# Reading a nanobody interface with an AsnC family protein

The starting design is a nanobody set against the helices and strands of an AsnC family protein from Roseivivax, possibly a single domain of it. Structures and binding effects here are a model's plausible estimates, not measurements.

Target: MSACVFIQIRCTPGKTYQVAEEIALREIHSELYSTSGEYDLLLKMYVPEDQDIGKFINEHLLVIPGIERSLTTLTFKAF

Starting nanobody: DVQLVESGGGLVHPGGSLRLSCAASGRTSSTNSMGWFRQAPGKDREFVAAINWVGGSTYYADSVQGRFTISRDNDKNSVYLQMNSLKPEDTAVYYCAALRGYDLGLRAEYYDYWGRGTQVTVSS

Here is the predicted structure of the unmutated complex.
């Protein structure tokens, strides 16, 4: 059973496309959208149940060049 | 809450080195990113360096890249900033900061917890 998390991502100006492309190439997303407002991308992803959520995010997402901020929302139940 | 206490500041000649320390206590397991910021008189607080507690990735401002090194000691809940090749422009109060959760932030406004700062002065 995998944990579902949502991550809002703010990118360096002009880098949103490159960040989104890298996320897609790494195949870590379930869904990925560009968004309006304070953040540029909304990422839905699943973290394998046998892995630390923080470690997974750091190793797979936060290493991507062009990310200035992330805000992670953990989920517990789908309704 | 998380408490942060800086130390290691002082007066040093141009070209010299200093090592800053930041001891973290309290609910430190709830923070991922820790970093250093600095504020010179009359200027905004600016990003210097950050390190993710998990995974150990490091991030540096362009102005310090190659001269400063951020590191951590898990056993002591401490983060360090090794500052080499110091310049008068590095003169500032240096603040340790921590960000809650699993997140990354490279601007001061994103950080939740702050130390009271330590003065670094680089002059002849």
């Amino acid at each position: 059973m995998s944990a579902c998390v949502f991550i809002q991502i703010r990118c360096t100006p002009g880098k949103t496309y490159q960040v989104a492309e890298e996320i897609a190439l790494r195949e870590i997303h379930s869904e990925l959208y560009s968004t309006s407002g304070e953040y540029d991308l909304l990422l839905k992803m699943y973290v394998p149940e046998d892995q630390d959520i923080g470690k997974f995010i750091n190793e797979h997402l936060l290493v991507i060049p062009g990310i200035e901020r992330s805000l992670t929302t953990l989920t517990f139940k789908a309704f | 809450d998380v408490q942060l206490v800086e130390s290691g500041g002082g007066l040093v000649h141009p070209g010299g080195s200093l090592r800053l320390s930041c001891a973290a206590s309290g609910r430190t397991s709830s923070t991922n990113s820790m970093g250093w910021f600095r504020q010179a008189p009359g200027k905004d607080r600016e990003f210097v360096a950050a390190i993710n507690w998990v995974g150990g990735s490091t991030y540096y401002a362009d102005s310090v890249q190659g001269r400063f090194t951020i590191s951590r000691d898990n056993d002591k809940n401490s983060v360090y900033l090794q500052m080499n090749s110091l310049k008068p422009e590095d003169t500032a109060v240096y603040y340790c900061a921590a960000l809650r959760g699993y997140d990354l932030g490279l601007r001061a406004e994103y950080y939740d917890y702050w130390g009271r700062g330590t003065q670094v002065t680089v002059s002849s």

Numbering is sequential along each chain, not an antibody scheme. The binder's CDR3 runs along the target strand from E68 to L74, pairing backbone to backbone through binder L104 and L106. In CDR1 and CDR2, binder N32 and N52 hydrogen-bond to N58 on a target helix. Every mutation is in the binder and is compared with the running best, initially this design.

## Step 1: D103P and Y110A

Binder D103 hydrogen-bonds to target T72 and packs on target S70 and L71, while binder Y110 rests on target R69. What do D103P and Y110A do together?

The result is a predicted loss, with no reliable pose. Proline cannot make aspartate's hydrogen bonds and alanine has little reach, so either could be responsible.

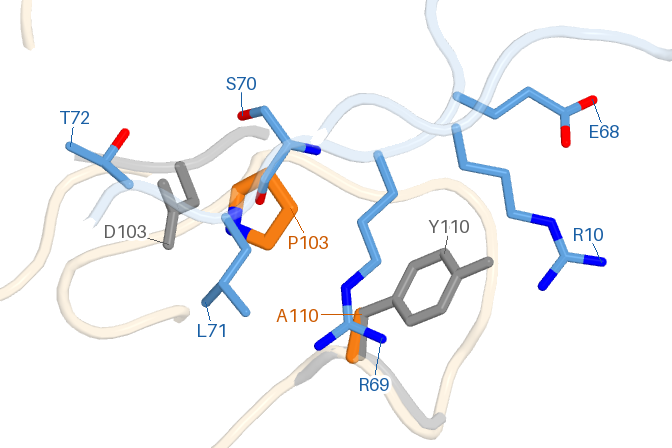
D103P and Y110A are overlaid on the earlier pose near target R69, S70 and T72, with old side chains gray, new ones orange and target residues blue. Throughout, dashed lines are the polar contacts of just the one model drawn; some don't hold up in repeat predictions, and the text doesn't count them.

## Step 2: Y102F

Binder Y102 lies against target G54, T72 and L74. How does Y102F fare?

It ranks worse, and its placement is uncertain. Only a hydroxyl is removed, which suggests that this group matters, although the tyrosine's contacts do not show why.

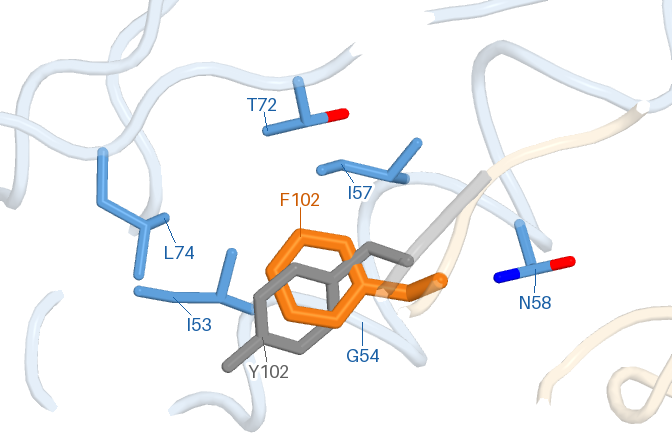
Y102F is shown with target G54, T72 and L74.

## Step 3: Y102P and L104Y

Binder L104 packs on target L62 and I67. What follows when L104Y accompanies Y102P, which replaces the ring beside target L74?

The pair is expected to reduce affinity and yields no dependable pose. Losing the ring at 102 may be enough, so tyrosine at 104 cannot be judged separately.

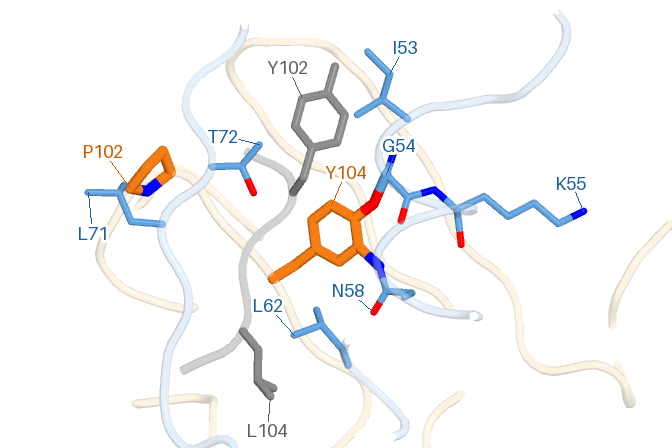
Y102P and L104Y are shown with target G54, L62 and T72.

## Step 4: D103E and L104R

D103E lengthens the acid bonded to target T72, and L104R puts a positive charge where leucine meets target L62 and I67. What is the effect?

It is computed to be unfavorable, leaving the binder's position unclear. The longer acid may overshoot its partner, or arginine may suit the hydrophobic patch poorly.

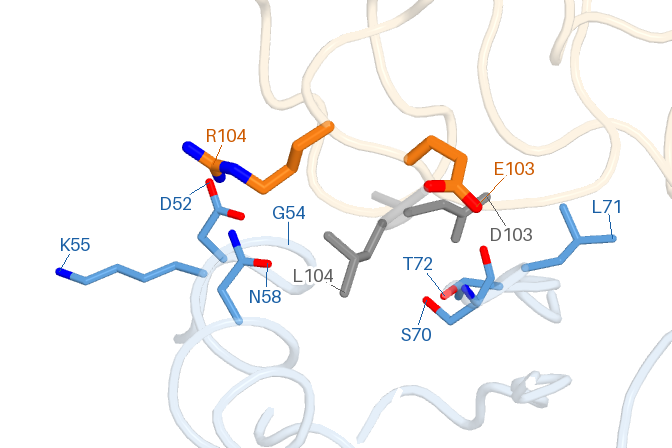
D103E and L104R are shown with target S70, L71 and T72.

## Step 5: Y59S and L104E

Binder Y59 hydrogen-bonds to the backbone of target L62, a residue that binder L104 also touches. How do Y59S and L104E compare?

They are predicted to be deleterious, and no trustworthy pose emerges. Serine is probably too short for that bond, and glutamate brings charge to a nonpolar surface.

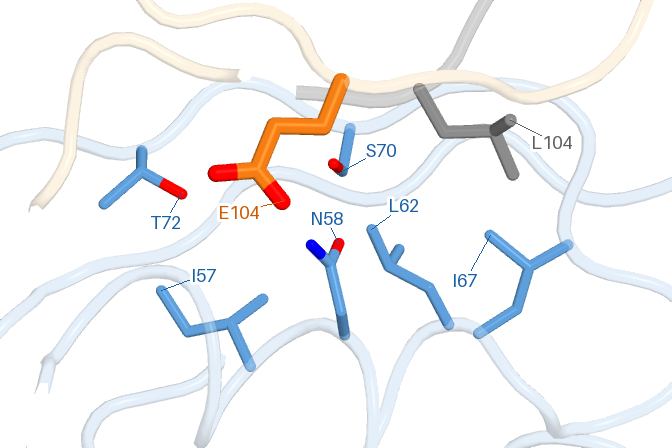
L104E is shown with target L62, I67 and S70.

## Step 6: D103Y and L106H

Binder D103 bonds to target T72, and binder L106 pairs its backbone with target E68. What comes of D103Y with L106H?

This variant ranks worse and cannot be placed reliably. Backbone pairing need not depend on leucine, so the bulky ring at 103 is the likelier cause, though neither mutation is isolated.

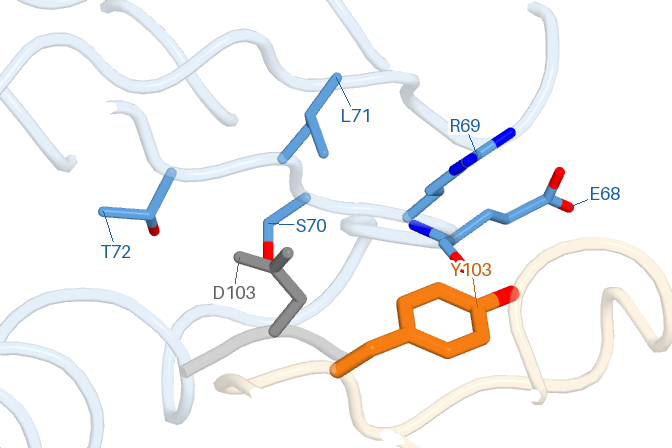
D103Y is overlaid on the earlier pose near target S70, L71 and T72.

## Step 7: V54W

Binder V54, in CDR2, packs on target K55 and N58. What does V54W change?

It brings a predicted gain and becomes the running best. Tryptophan keeps both contacts and also reaches target D52 and G54, while binder D103 adds a hydrogen bond to target S70. The broad ring probably covers helix surface that valine leaves open.

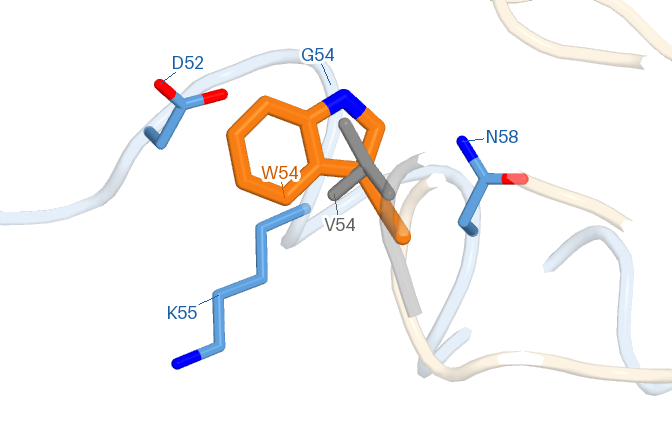
V54W is shown with target D52, G54, K55 and N58.

## Step 8: Y102L and D103E

Binder Y102 now touches target I53, G54, T72 and L74, and binder D103 bonds to target S70 and T72. How do Y102L and D103E perform?

They give a large predicted loss, without a credible pose. Leucine lacks the ring and hydroxyl, and glutamate shifts the carboxylate, so both may disturb the fit.

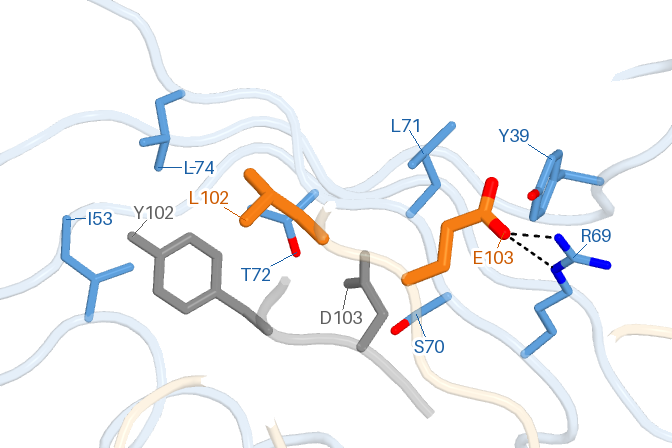
Y102L and D103E are shown with target I53, S70, T72 and L74.

## Step 9: G105S

Binder G105 only grazes target E68. What happens with G105S?

Affinity is expected to fall sharply, and the pose becomes uncertain. So faint a contact does not explain this. Glycine may permit a backbone shape that the strand-paired residues on either side need.

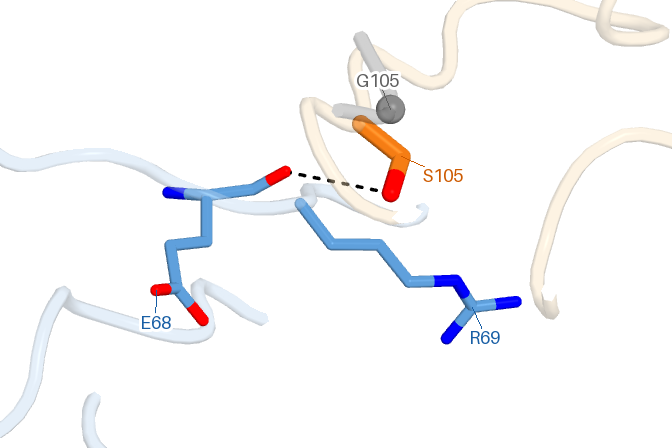
G105S is shown with target E68 and R69.

## Step 10: L104F

Binder L104 sits on target L62 and I67 and bonds to target S70 through its backbone. Where does L104F rank?

It is predicted to be neutral and is not carried forward. Phenylalanine adds packing on target E68 and R69, but binder D103 loses its hydrogen bonds to the side chains of target S70 and T72. These changes may cancel.

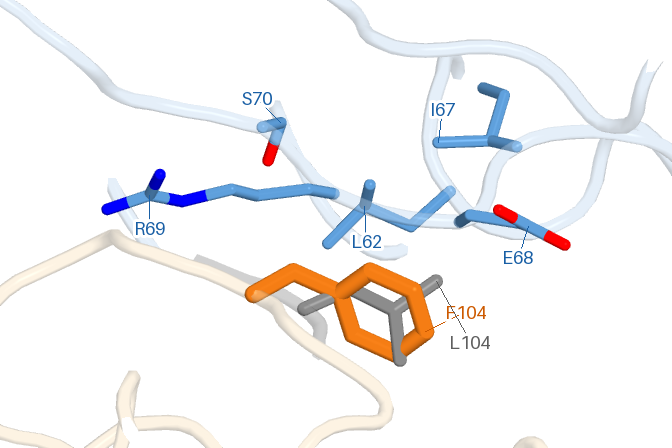
L104F is shown with target L62, I67, E68 and R69.

## Step 11: D103T and G105N

D103T changes the residue bonded to target S70 and T72, and G105N adds a side chain near target E68. What results?

The pair ranks far worse, with no convincing pose. Threonine may not replace a carboxylate, and step 9 suggests that losing the glycine could suffice.

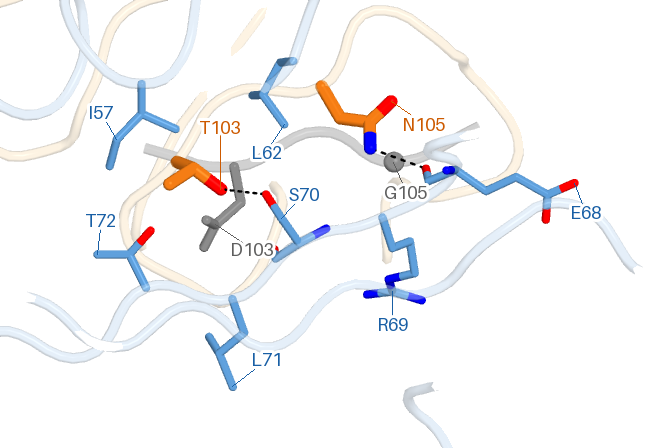
D103T and G105N are shown with target E68, S70 and T72.

## Step 12: L104Q

What if L104Q makes the side chain on target L62 and I67 polar but uncharged?

It ranks about the same, so leucine stays. Glutamine keeps the packing on target L62 and the bonds to target S70, and trades packing on target I67 for a hydrogen bond to its backbone. Target N58 loses its bond from binder N52 but gains one from the backbone of binder Y102. These exchanges appear to balance.

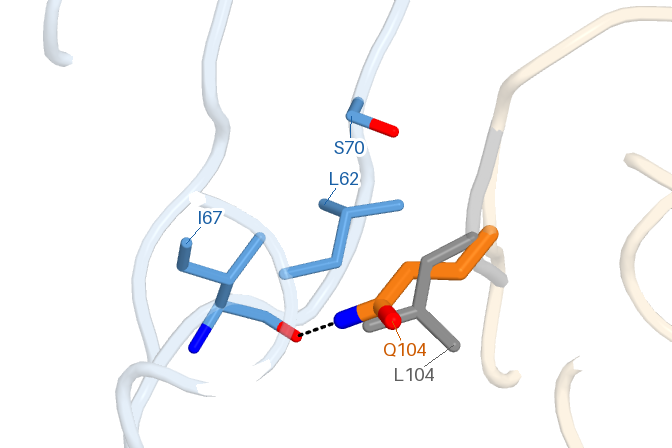
L104Q is shown with target L62, I67 and S70.

## Step 13: D103L

Binder D103 both packs and hydrogen-bonds along target S70 to T72. How does D103L, similar in shape but nonpolar, do?

It is computed to be strongly unfavorable and has no reliable pose. With aspartate changed alone, the likely lesson is that shape cannot substitute for its polar bonds.

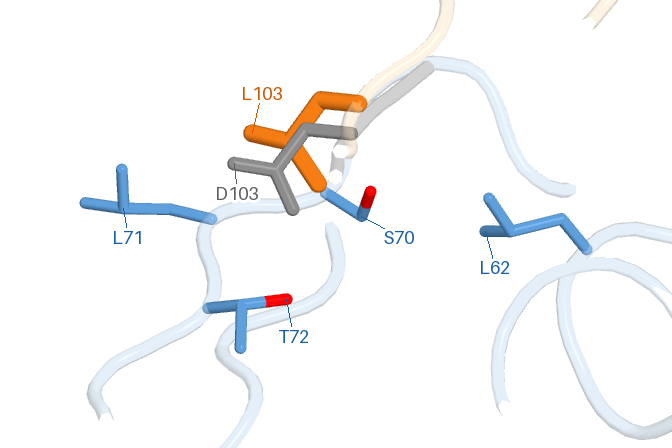
D103L is overlaid on the earlier pose near target S70, L71 and T72.

## Step 14: D103E and L104V

What does D103E, at the contact with target S70 and T72, do alongside L104V, which shortens the side chain on target L62 and I67?

A large predicted loss follows, and the placement is doubtful. Every variant containing binder E103 ranks worse, hinting that length matters, but each carries a second mutation.

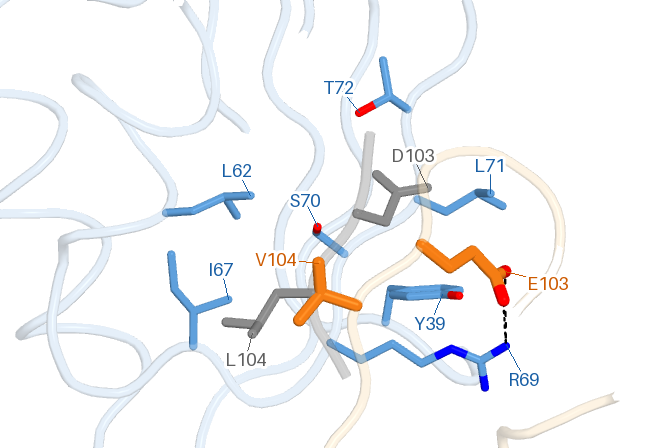
D103E and L104V are shown with target L62, I67, S70 and T72.

## Step 15: Y59F

Binder Y59 offers its hydroxyl to the backbone of target L62. What is the effect of Y59F?

It is expected to reduce affinity. Phenylalanine merely brushes target L62 and I67, and binder D103 loses its bond to target S70. The hydroxyl probably helps hold CDR2 against the helix.

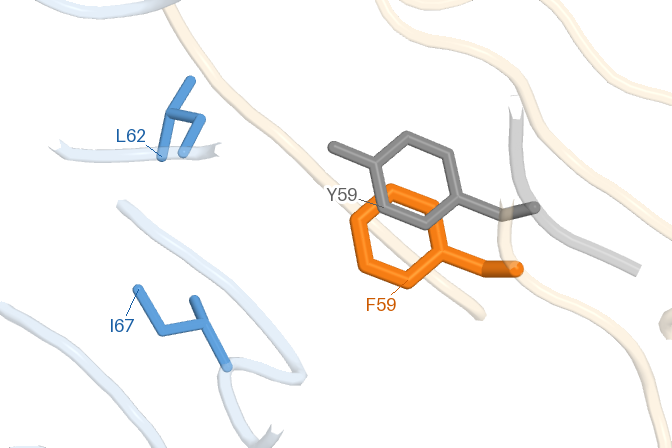
Y59F is shown with target L62 and I67.

## Step 16: R107K and Y110D

Binder R107 makes slight contact with target E68, and binder Y110 packs on target R69. How do R107K and Y110D fare?

They are predicted to be beneficial and join V54W in the running best. Lysine forms a salt bridge with target E68, and aspartate forms salt bridges with target R10 and R69. The backbone of binder Y102 also bonds to target N58. Complementary charge is the likely reason, though the credit cannot be divided.

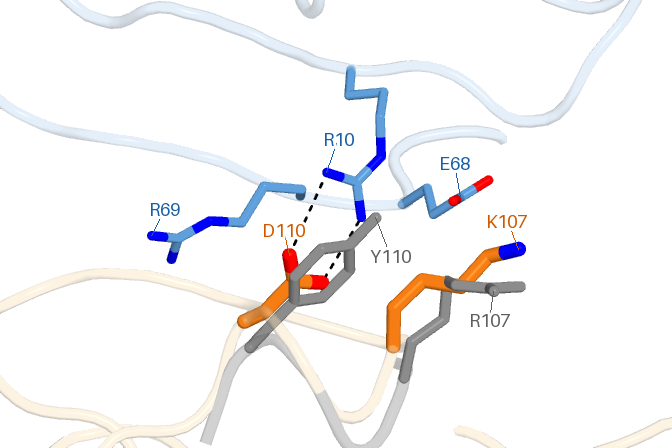
R107K and Y110D are shown with target R10, E68 and R69.

## Step 17: S57Q and L99V

Binder S57 scarcely reaches target V63, and binder L99 just skims target R69. What do S57Q and L99V bring?

The pair ranks better and is carried forward. Both new residues touch the target only lightly. Binder L104 gains packing on target E68 and a backbone hydrogen bond to target R69, while binder K107 loses packing on target E68 and sits near the like-charged target R10. CDR3 may settle differently, but the contacts give no clear explanation.

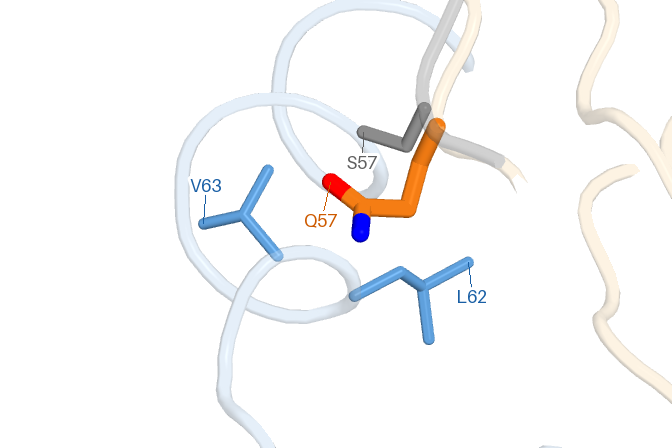
S57Q is shown with target L62 and V63.

## Step 18: Q57I

Binder Q57 lies lightly against target L62 and V63. What does Q57I do?

It gives a predicted loss, so glutamine stays. Isoleucine does pack on target V63, so added contact does not account for the outcome. This peripheral position may prefer a polar side chain.

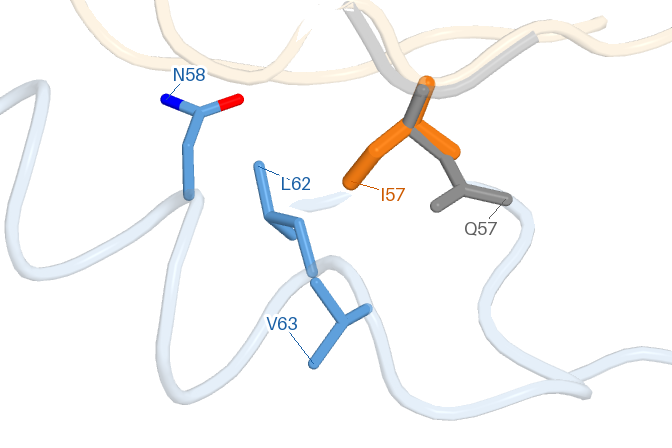
Q57I is shown with target N58, L62 and V63.

## The final design

The best design carries V54W, S57Q, L99V, R107K and Y110D. It ranks far better than the start, with a confidently predicted interface.

Final nanobody: DVQLVESGGGLVHPGGSLRLSCAASGRTSSTNSMGWFRQAPGKDREFVAAINWWGGQTYYADSVQGRFTISRDNDKNSVYLQMNSLKPEDTAVYYCAAVRGYDLGLKAEDYDYWGRGTQVTVSS

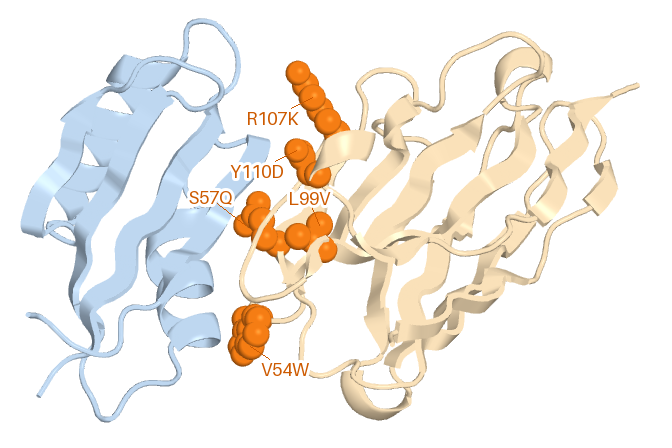
The final complex shows the target in pale blue, the binder in pale orange and the side chains that differ from the start as orange spheres.

## What this target wants

Along the target strand, the predictions favor an intact CDR3 core: binder Y102 against target I53, G54, T72 and L74, the short acid D103 bonded to target T72, and glycine at 105. Binder 104 and 106 supply backbone pairing, and 104 accepts leucine, phenylalanine or glutamine beside target L62 and I67.

On the helical side, they favor a large aromatic at binder 54 and the hydroxyl of binder Y59, with binder N32 and N52 bonded to target N58. Near target R10 and R69, they favor aspartate at binder 110, tested only together with K107, whose salt bridge does not persist in the final model.

The predictions argue against replacing binder Y102, D103 or G105, removing the Y59 hydroxyl, or putting isoleucine at binder 57. Charge at binder 104 also looks risky, although it is never tested alone.